The target is the iron-sulfur cluster assembly protein CyaY from Gammaproteobacteria.

Target sequence: MSLSNSQFHDLVDTTQINLEDIIDNSDVDIDIENSAGILTLTFENQHQLILSRQEPLKQLWLADRTGGFHFDYDSSQTAWYCAGTEQTLGQMLSDILLAHTQHNFDLSSL

Starting antibody Fv, numbered sequentially along each chain: VH: EVQLQQSGAELVRPGASVKLSCTASGFTFPSRFMHWVKQRPEQGLEWIGRIDLEDGSTRYAPKFQDKATITADTSSNTAYLQLSSLTSEDTAVYYCTRGGWVRNNYFAYWGQGTTLTVSS VL: DIQMTQTTSSLSASLGDRVTISCRASQDISIDLNWYQQKPDGTVKLLIYYASNLESGVPSRFSGSGSGTDYSLTISNLEQEDIATYFCQQTYTAIKTFGGGTKLEIK

A model of the two together, with the target as the first chain:
Amino acid sequence: MSLSNSQFHDLVDTTQINLEDIIDNSDVDIDIENSAGILTLTFENQHQLILSRQEPLKQLWLADRTGGFHFDYDSSQTAWYCAGTEQTLGQMLSDILLAHTQHNFDLSSL
Amino acid sequence: EVQLQQSGAELVRPGASVKLSCTASGFTFPSRFMHWVKQRPEQGLEWIGRIDLEDGSTRYAPKFQDKATITADTSSNTAYLQLSSLTSEDTAVYYCTRGGWVRNNYFAYWGQGTTLTVSS
Amino acid sequence: DIQMTQTTSSLSASLGDRVTISCRASQDISIDLNWYQQKPDGTVKLLIYYASNLESGVPSRFSGSGSGTDYSLTISNLEQEDIATYFCQQTYTAIKTFGGGTKLEIK
Repeated sequence: MSLSNSQFHDLVDTTQINLEDIIDNSDVDIDIENSAGILTLTFENQHQLILSRQEPLKQLWLADRTGGFHFDYDSSQTAWYCAGTEQTLGQMLSDILLAHTQHNFDLSSL
Repeated sequence: EVQLQQSGAELVRPGASVKLSCTASGFTFPSRFMHWVKQRPEQGLEWIGRIDLEDGSTRYAPKFQDKATITADTSSNTAYLQLSSLTSEDTAVYYCTRGGWVRNNYFAYWGQGTTLTVSS
Repeated sequence: DIQMTQTTSSLSASLGDRVTISCRASQDISIDLNWYQQKPDGTVKLLIYYASNLESGVPSRFSGSGSGTDYSLTISNLEQEDIATYFCQQTYTAIKTFGGGTKLEIK
């Protein structure tokens, strides 16, 4: 299955907006910046988590100071999926956010 | 101290089965996957498969689909590798390995290896 | 399955040398490539993840590079403790595959 450039960007934009909304509606203090299609989360300890896109690969990338992960859109799961870790974006982000904030986020909608 | 401790060396006959074990201790974080890796004498590393410690699901490399069965006992933090219908090709060192909490696809922790010898 | 090729099976070098070990994937694996060190006693250790990131506790004389299909591990200023076999591993897919290994000897 192949995404057009427009479909790809729409999916990424929707994902970023949904994540921003979930975080904004929480009691957890996470700084959010969305600039030029790149979403940056900054935690209390100044560590950052960056959600960016790679159009030629049609991939959503998630990175922090220890490296990154890449996700392909899986239409059968209606989710971004990292084949290497066998996790959806929501599964991985929930673990990352729990590690940084000690708060359980329900990110299954991503 | 975090540790993956594997069971002792095995000497078995062709046609038999064997069950190797790997016990995790000292980890302060959950991990989803425990992986098994085979290394024949003077050869490279081969990934056998993994078990998801949360839901028990498994995935195997195609070469090992009919040879290996990976199970786990979460109450003892122990994963198992069962090898069936043993032949001389199964003579190898077998490692268990796992990643960290989020990074489950980097094998950051390794057991010491278990030597299996299949001999008539 | 994705095949990982290390065309050099063994390599001899002198203390203090810089060596480069190559690894090639049968398809584009983005940067999902790890490097491992196996000492002569069988001990295995992660060195590099995602092509270029140094694992905690690994000396800075180790570095990794590459993307797509071609990757390399560079060891600068070789030391005696670097006697080992070095394996690359793709983790782009759920099924993991290793290269055949490159045995490094100090002459």

All structures and outcomes described here are computed predictions, and none comes from an experiment.

## Variant 1: heavy-chain Trp101Asn

Trp101, in CDR-H3, lies against a target helix at Asp95, Leu98 and Ala99. The change does essentially nothing to predicted binding, and the starting Fv remains the working design. Asparagine finds no lasting contact, and heavy-chain Asn104 lets go of target Thr85. Despite its size, the indole appears dispensable in this setting.

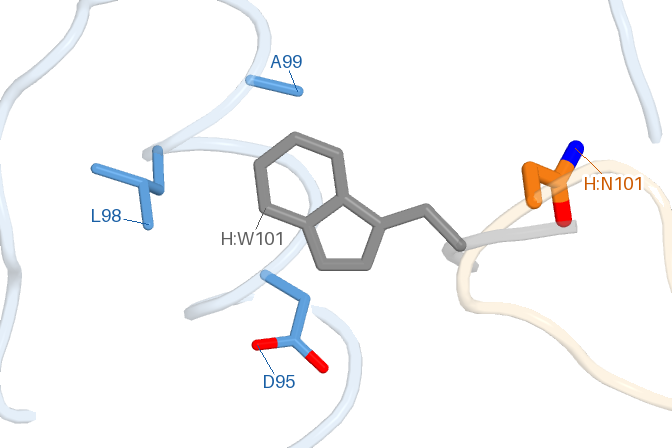
Heavy-chain Trp101Asn beside Asp95, Leu98 and Ala99, with the old side chain gray, the new one orange and target residues blue. Only one of the repeated predictions is pictured each time, with dashes for its possible hydrogen bonds; the text follows the consensus of the predictions, so the two can differ.

## Variant 2: heavy-chain Arg59Ile + Asn105Lys + light-chain Asp32Asn

Arg59 forms a salt bridge with target Glu86, Asn105 rests on Thr85, and Asp32 hydrogen-bonds to His70. The combination seems highly unfavorable to predicted binding. The Fv cannot be placed reliably, so there are no new contacts to read. Losing the salt bridge is a plausible cause, but the three changes cannot be separated.

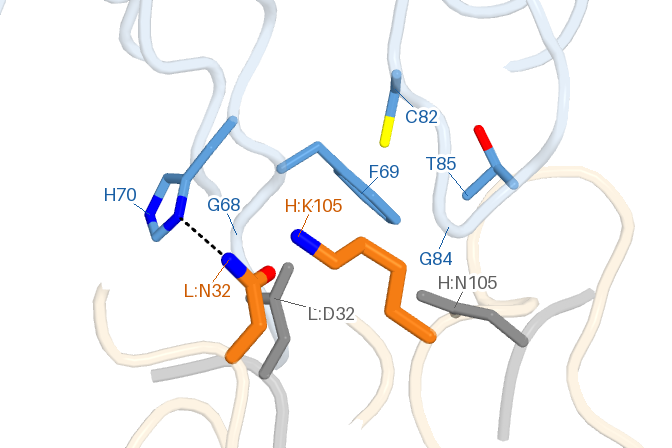
Heavy-chain Asn105Lys and light-chain Asp32Asn near target His70, Gly84 and Thr85.

## Variant 3: heavy-chain Asn105Tyr

This time the CDR-H3 asparagine touching target Thr85 changes alone. The variant is predicted to be a weaker binder. Tyrosine spreads over Gly84, Thr85 and Glu86 and hydrogen-bonds to the glutamate, but heavy-chain Asn104 loses its hold on Thr85. The ring probably gains its contacts at its neighbor's expense.

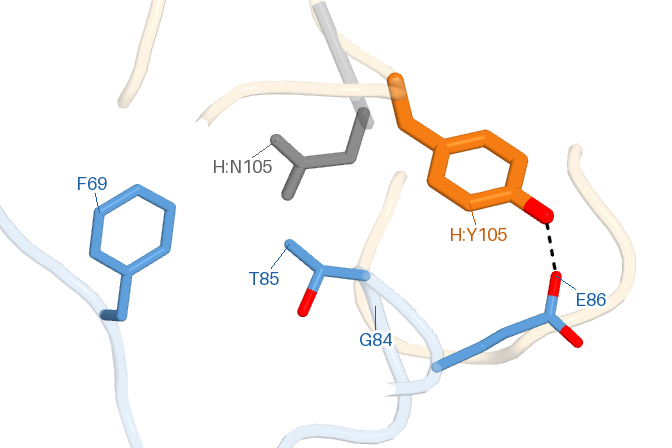
Heavy-chain Asn105Tyr with target Gly84, Thr85 and Glu86.

## Variant 4: light-chain Thr93Arg + Lys96Arg

In CDR-L3, Thr93 grazes target Ala83 and Gly84, while Lys96 hydrogen-bonds to the Gly84 backbone. The pair reduces predicted binding. Arg96 keeps that bond, and Arg93 adds only a glancing approach to Asp72. The contacts do not explain the loss.

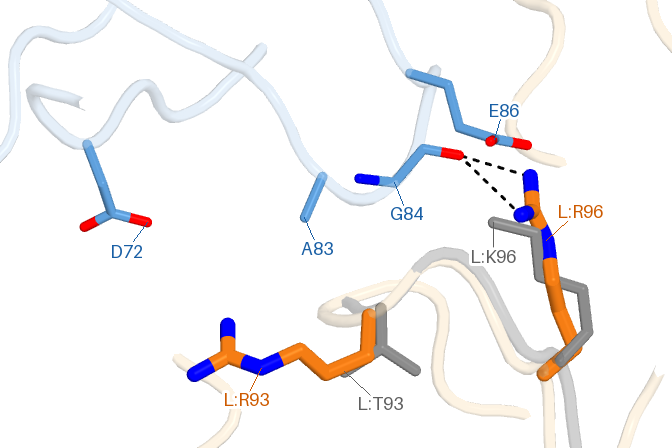
Light-chain Thr93Arg + Lys96Arg near target Asp72, Ala83 and Gly84.

## Variant 5: heavy-chain Tyr106Phe

Tyr106 sits in CDR-H3 without any persistent target contact. Removing its hydroxyl seems inconsequential for predicted binding, and the change is not kept. Phenylalanine does not engage the target either, so the hydroxyl presumably has little to do here.

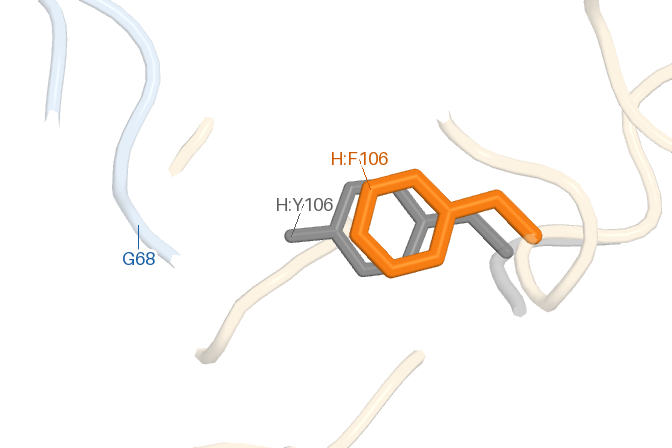
Heavy-chain Tyr106Phe with target Gly68.

## Variant 6: heavy-chain Asn104Tyr + light-chain Ser30Ile

Asn104 hydrogen-bonds to the backbone of target Thr85, and Ser30, in CDR-L1, only skims Gln59, Trp61 and His70. The changes leave the Fv a stronger predicted binder, and this becomes the working design.

Tyr104 trades Thr85 for contact with Gln87 and a hydrogen bond to Asp95. Ile30 settles against Trp61 and His70, and light-chain Tyr92 gains a hydrogen bond to Gln59. An aliphatic side chain should suit those aromatic rings, though this variant cannot apportion the credit.

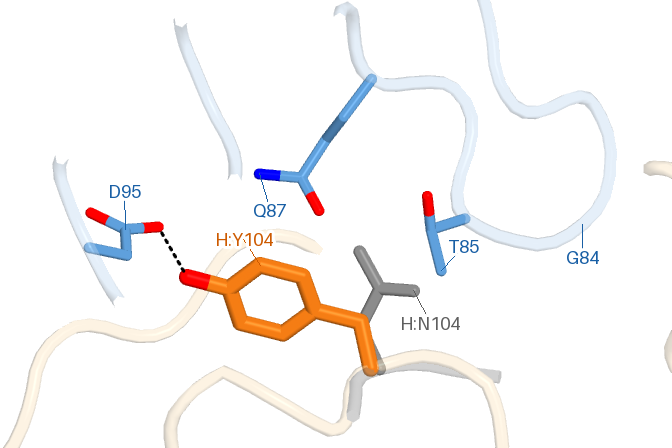
Heavy-chain Asn104Tyr with target Thr85, Gln87 and Asp95.

## Variant 7: heavy-chain Arg50Glu + Val102Thr + Tyr104Val

Arg50 pairs with target Glu86, Val102 touches Asp95 and Ile96, and Tyr104 spans Gln87 and Asp95. The changes sharply reduce predicted binding, and no dependable binding orientation emerges. Putting a carboxylate where an arginine faced Glu86 should turn attraction into repulsion, although both CDR-H3 changes may contribute.

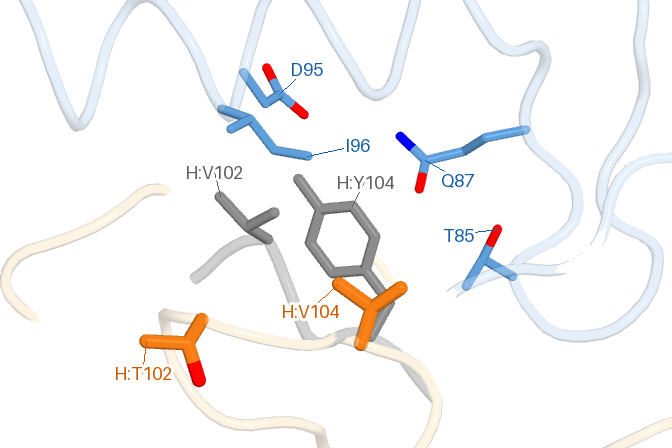
Heavy-chain Tyr104Val + Val102Thr, laid onto the earlier pose, with target Gln87, Asp95 and Ile96.

## Variant 8: light-chain Tyr92Gly

Tyr92, in CDR-L3, hydrogen-bonds to target Gln59, leans on His70 and makes a backbone-to-backbone bond with Gly84. Glycine seems unfavorable to predicted binding. It only brushes Ala83 and Gly84, and a new contact between heavy-chain Val102 and Phe69 does not compensate. Even the backbone bond goes, suggesting that the tyrosine also steadies its loop.

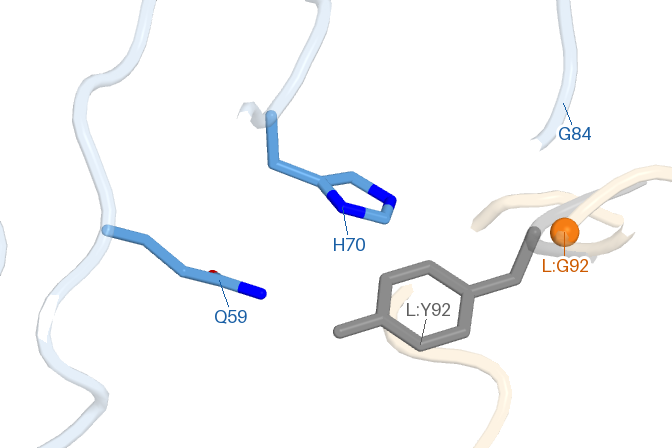
Light-chain Tyr92Gly with target Gln59, His70 and Gly84.

## Variant 9: heavy-chain Tyr104Asn + Tyr106Lys + light-chain Tyr50Pro

Tyr104 contacts target Gln87 and Asp95, and Tyr106 has no regular partner. Tyr50, in CDR-L2, covers Gly67 and Gly68 and hydrogen-bonds to the Gly68 backbone. The result is a stronger predicted binder, and all three changes enter the working design.

The restored Asn104 regains the Thr85 backbone, Lys106 stays clear of the target, and Pro50 just reaches Thr66. Meanwhile heavy-chain Trp101 picks up Asp95, and Val102 picks up Phe69 and Met92. Shedding bulky rings may let CDR-H3 seat better, but no single change can be credited.

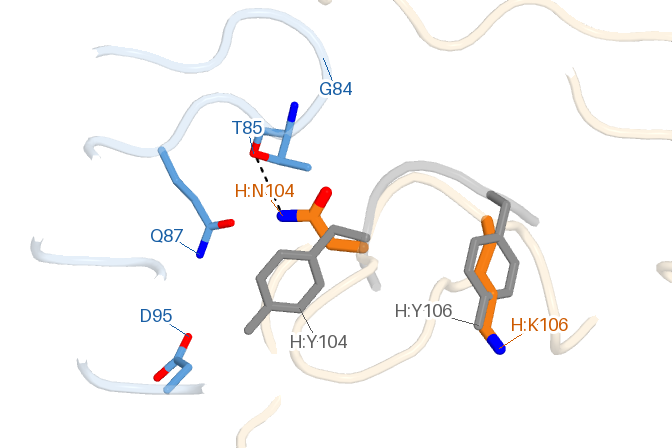
Heavy-chain Tyr104Asn + Tyr106Lys with target Thr85, Gln87 and Asp95.

## Variant 10: heavy-chain Val102Ser + Arg103Trp + light-chain Tyr92Val

Val102 nestles among target Phe69, Met92, Asp95 and Ile96. Arg103 forms a salt bridge with Asp64 and contacts Thr66 and Phe69, while Tyr92 engages Gln59, His70 and Gly84. Predicted binding falls steeply.

Ser102 hardly reaches Ile96, Trp103 keeps a bond to Thr66 but cannot pair charges with Asp64, and Val92 retains only the backbone bond. Heavy-chain Asn104 and Asn105 also lose their bonds to the target backbone. The cost probably reflects hydrophobic and polar anchors failing together.

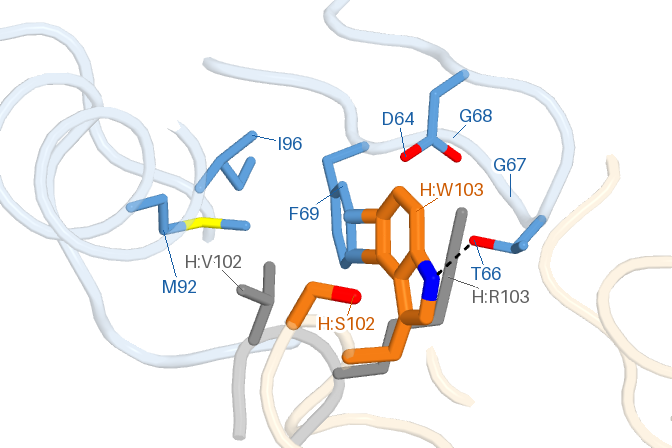
Heavy-chain Arg103Trp + Val102Ser with target Asp64, Thr66, Phe69, Met92 and Ile96.

## Variant 11: light-chain Ile31Gln

Ile31, in CDR-L1, now makes only marginal contact with target Gly67, Gly68 and His70. Glutamine seems favorable to predicted binding and joins the working design. It has no steady partner, and light-chain Tyr92 loses its contact with His70, so the contacts do not account for the gain. A polar side chain may simply suit a largely unburied position.

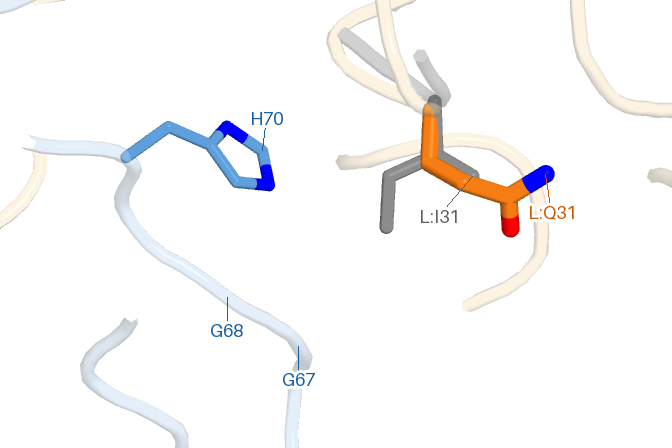
Light-chain Ile31Gln near target Gly67, Gly68 and His70.

## Variant 12: heavy-chain Asn105Gln + light-chain Asp32Leu + Thr93Ile

Asn105 now hydrogen-bonds to the backbone of target Gly84, Asp32 bonds to His70, and Thr93 skims Ala83 and Gly84. The changes leave a weaker predicted binder that docks differently. Gln105 meets Thr85 and Gln87, Leu32 lands on Asp95 and Ile96, and Ile93 remains peripheral. The original hydrogen bonds may help fix the Fv's orientation.

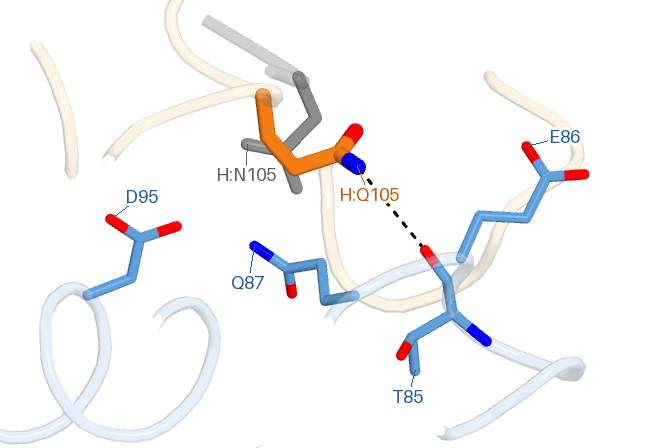
Heavy-chain Asn105Gln, with the old binder laid onto the new pose, near target Thr85 and Gln87.

## Variant 13: light-chain Ile30Ser

Ile30 rests against target Trp61 and His70. Returning to serine reduces predicted binding, so isoleucine stays. Ser30 still touches His70 and hydrogen-bonds to it through its backbone, but Trp61 is lost. This isolates position 30 and suggests that nonpolar contact with the tryptophan is worth more than the new bond.

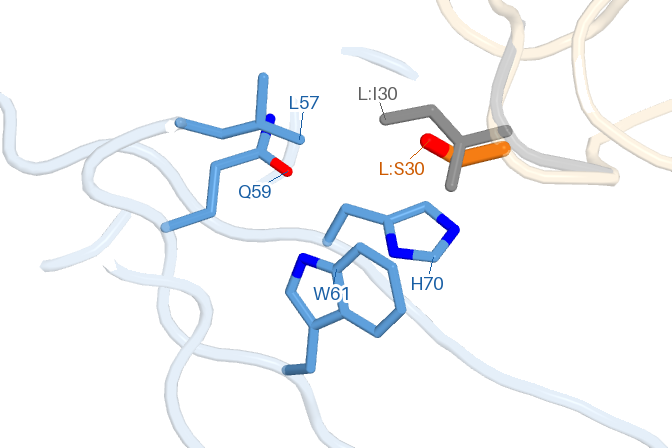
Light-chain Ile30Ser with target Trp61 and His70.

## Variant 14: light-chain Tyr49Leu + Thr93Ser + Ala94Gly

Framework Tyr49 grazes target Thr66, and Thr93 grazes Ala83 and Gly84. Ala94 makes a backbone-to-backbone bond with Ala83 and touches Glu86. The set seems strongly unfavorable to predicted binding.

Leu49 and Ser93 keep the same faint contacts. Gly94 keeps the backbone bond but loses Glu86, and heavy-chain Val102 loses Met92. These are small differences for so large a drop, and a more flexible CDR-L3 is one possible explanation.

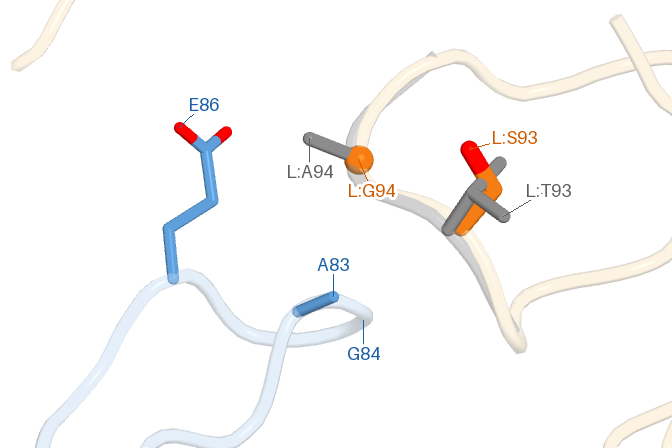
Light-chain Ala94Gly + Thr93Ser with target Ala83, Gly84 and Glu86.

## Variant 15: heavy-chain Val102Met + light-chain Pro50Leu

Val102 sits among target Phe69, Met92, Asp95 and Ile96, while Pro50 lightly touches Thr66 and Gly67. The pair gives a weaker predicted binder.

Met102 retains only Ile96, and heavy-chain Arg103 loses a bond to the Gly67 backbone. Leu50 now lies on Gly67, and light-chain Asn53 and Tyr92 gain contacts with Thr66 and His70, respectively. Methionine may be too long for the site valine occupies, though leucine could share the blame.

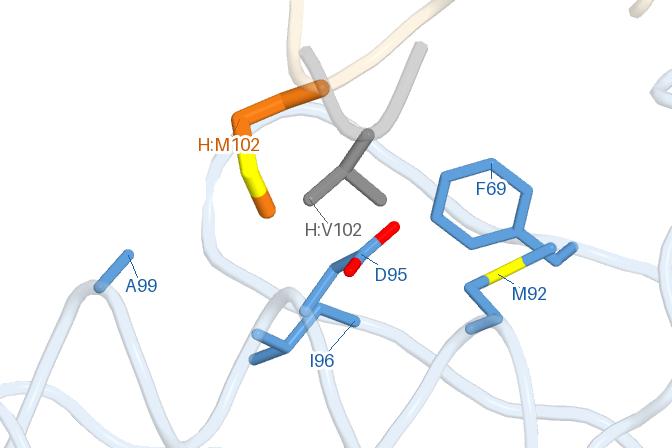
Heavy-chain Val102Met with target Phe69, Met92, Asp95 and Ile96.

## Variant 16: heavy-chain Trp101Asn + light-chain Asn53Asp

Trp101 covers target Asp95, Leu98 and Ala99, and Asn53, in CDR-L2, rests on Thr66. Together the changes reduce predicted binding.

Asn101 again finds no partner, and Asp53 only skims Thr66 and Gly67. Along CDR-H3, Val102 loses Asp95, Arg103 its bond to Thr66, and Asn105 its bond to Gly84. Since Trp101Asn was neutral in the starting Fv, either the new charge is costly or the tryptophan matters more in this background.

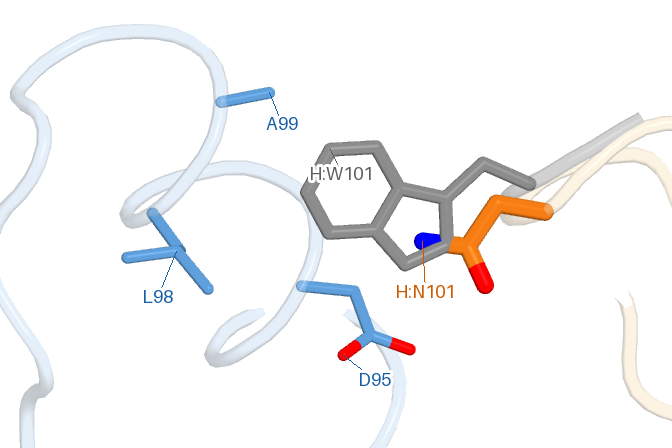
Heavy-chain Trp101Asn with target Asp95, Leu98 and Ala99.

## Variant 17: heavy-chain Asn104Gln + light-chain Thr93His

Asn104 holds the backbone of target Thr85, and Thr93 lies loosely by Ala83 and Gly84. The pair seems unfavorable to predicted binding. Gln104 loses the hydrogen bond, and His93 is as peripheral as threonine. Heavy-chain Val102 loses Met92, while light-chain Tyr92 regains His70. Glutamine's extra methylene may misplace the amide, but its effect is not isolated.

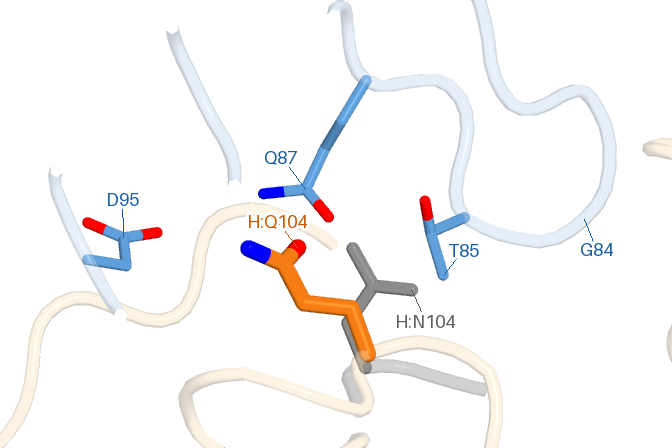
Heavy-chain Asn104Gln with target Thr85, Gln87 and Asp95.

## Variant 18: light-chain Ile30Val

Ile30 contacts the rings of target Trp61 and His70. Valine leaves an about equally good predicted binder, and the working design keeps isoleucine. Val30 reaches both rings, suggesting that branched, nonpolar character matters more than isoleucine's extra carbon.

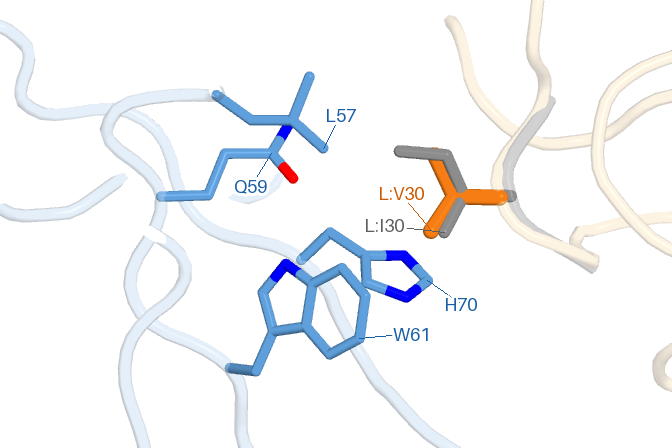
Light-chain Ile30Val with target Trp61 and His70.

## The resulting design

The best design overall is variant 11, which carries heavy-chain Tyr106Lys and light-chain Ser30Ile + Ile31Gln + Tyr50Pro. It is predicted to bind far better than the starting Fv, with a confidently modelled interface.

Final sequences: VH: EVQLQQSGAELVRPGASVKLSCTASGFTFPSRFMHWVKQRPEQGLEWIGRIDLEDGSTRYAPKFQDKATITADTSSNTAYLQLSSLTSEDTAVYYCTRGGWVRNNKFAYWGQGTTLTVSS VL: DIQMTQTTSSLSASLGDRVTISCRASQDIIQDLNWYQQKPDGTVKLLIYPASNLESGVPSRFSGSGSGTDYSLTISNLEQEDIATYFCQQTYTAIKTFGGGTKLEIK

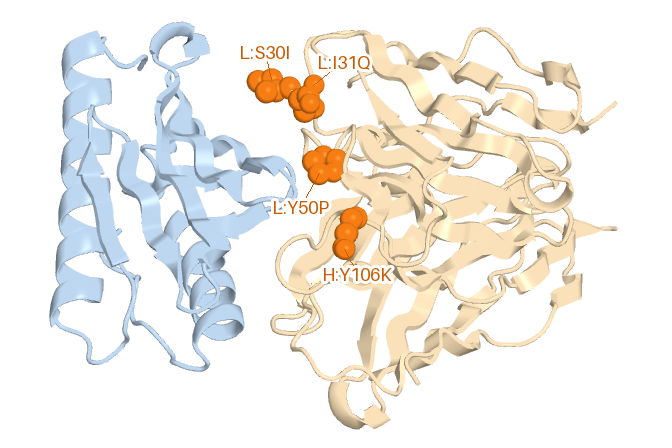
The final complex, with the target pale blue, the binder pale orange and side chains that differ from the start as orange spheres.

## What CyaY wants from a binder

The clearest predicted preferences, from single changes, are in the light chain. They favor isoleucine or valine at 30 against target Trp61 and His70, glutamine over isoleucine at 31, and tyrosine over glycine at 92, reaching Gln59.

Most other preferences are inferred from combined changes. In the heavy chain, the predictions favor Arg50 and Arg59 at target Glu86, where Phe33 also lies, and Arg103 at Asp64. They favor compact, hydrophobic Val102 against Phe69, Met92 and Ile96, and short amides at 104 and 105 for the Thr85 and Gly84 backbone. Trp101 covers the helix, though its importance is uncertain. In the light chain, they favor keeping Asp32 at His70, Asn53 at Thr66, and Ala94 and Lys96 along the Ala83–Gly84 loop.

The predictions argue against stripping or reversing the positive charges facing the target's acids, putting glycine into CDR-L3, and placing a bulky ring at heavy-chain 105. Throughout, they favor side chains that fit without disturbing their neighbors over those that merely touch more of the target.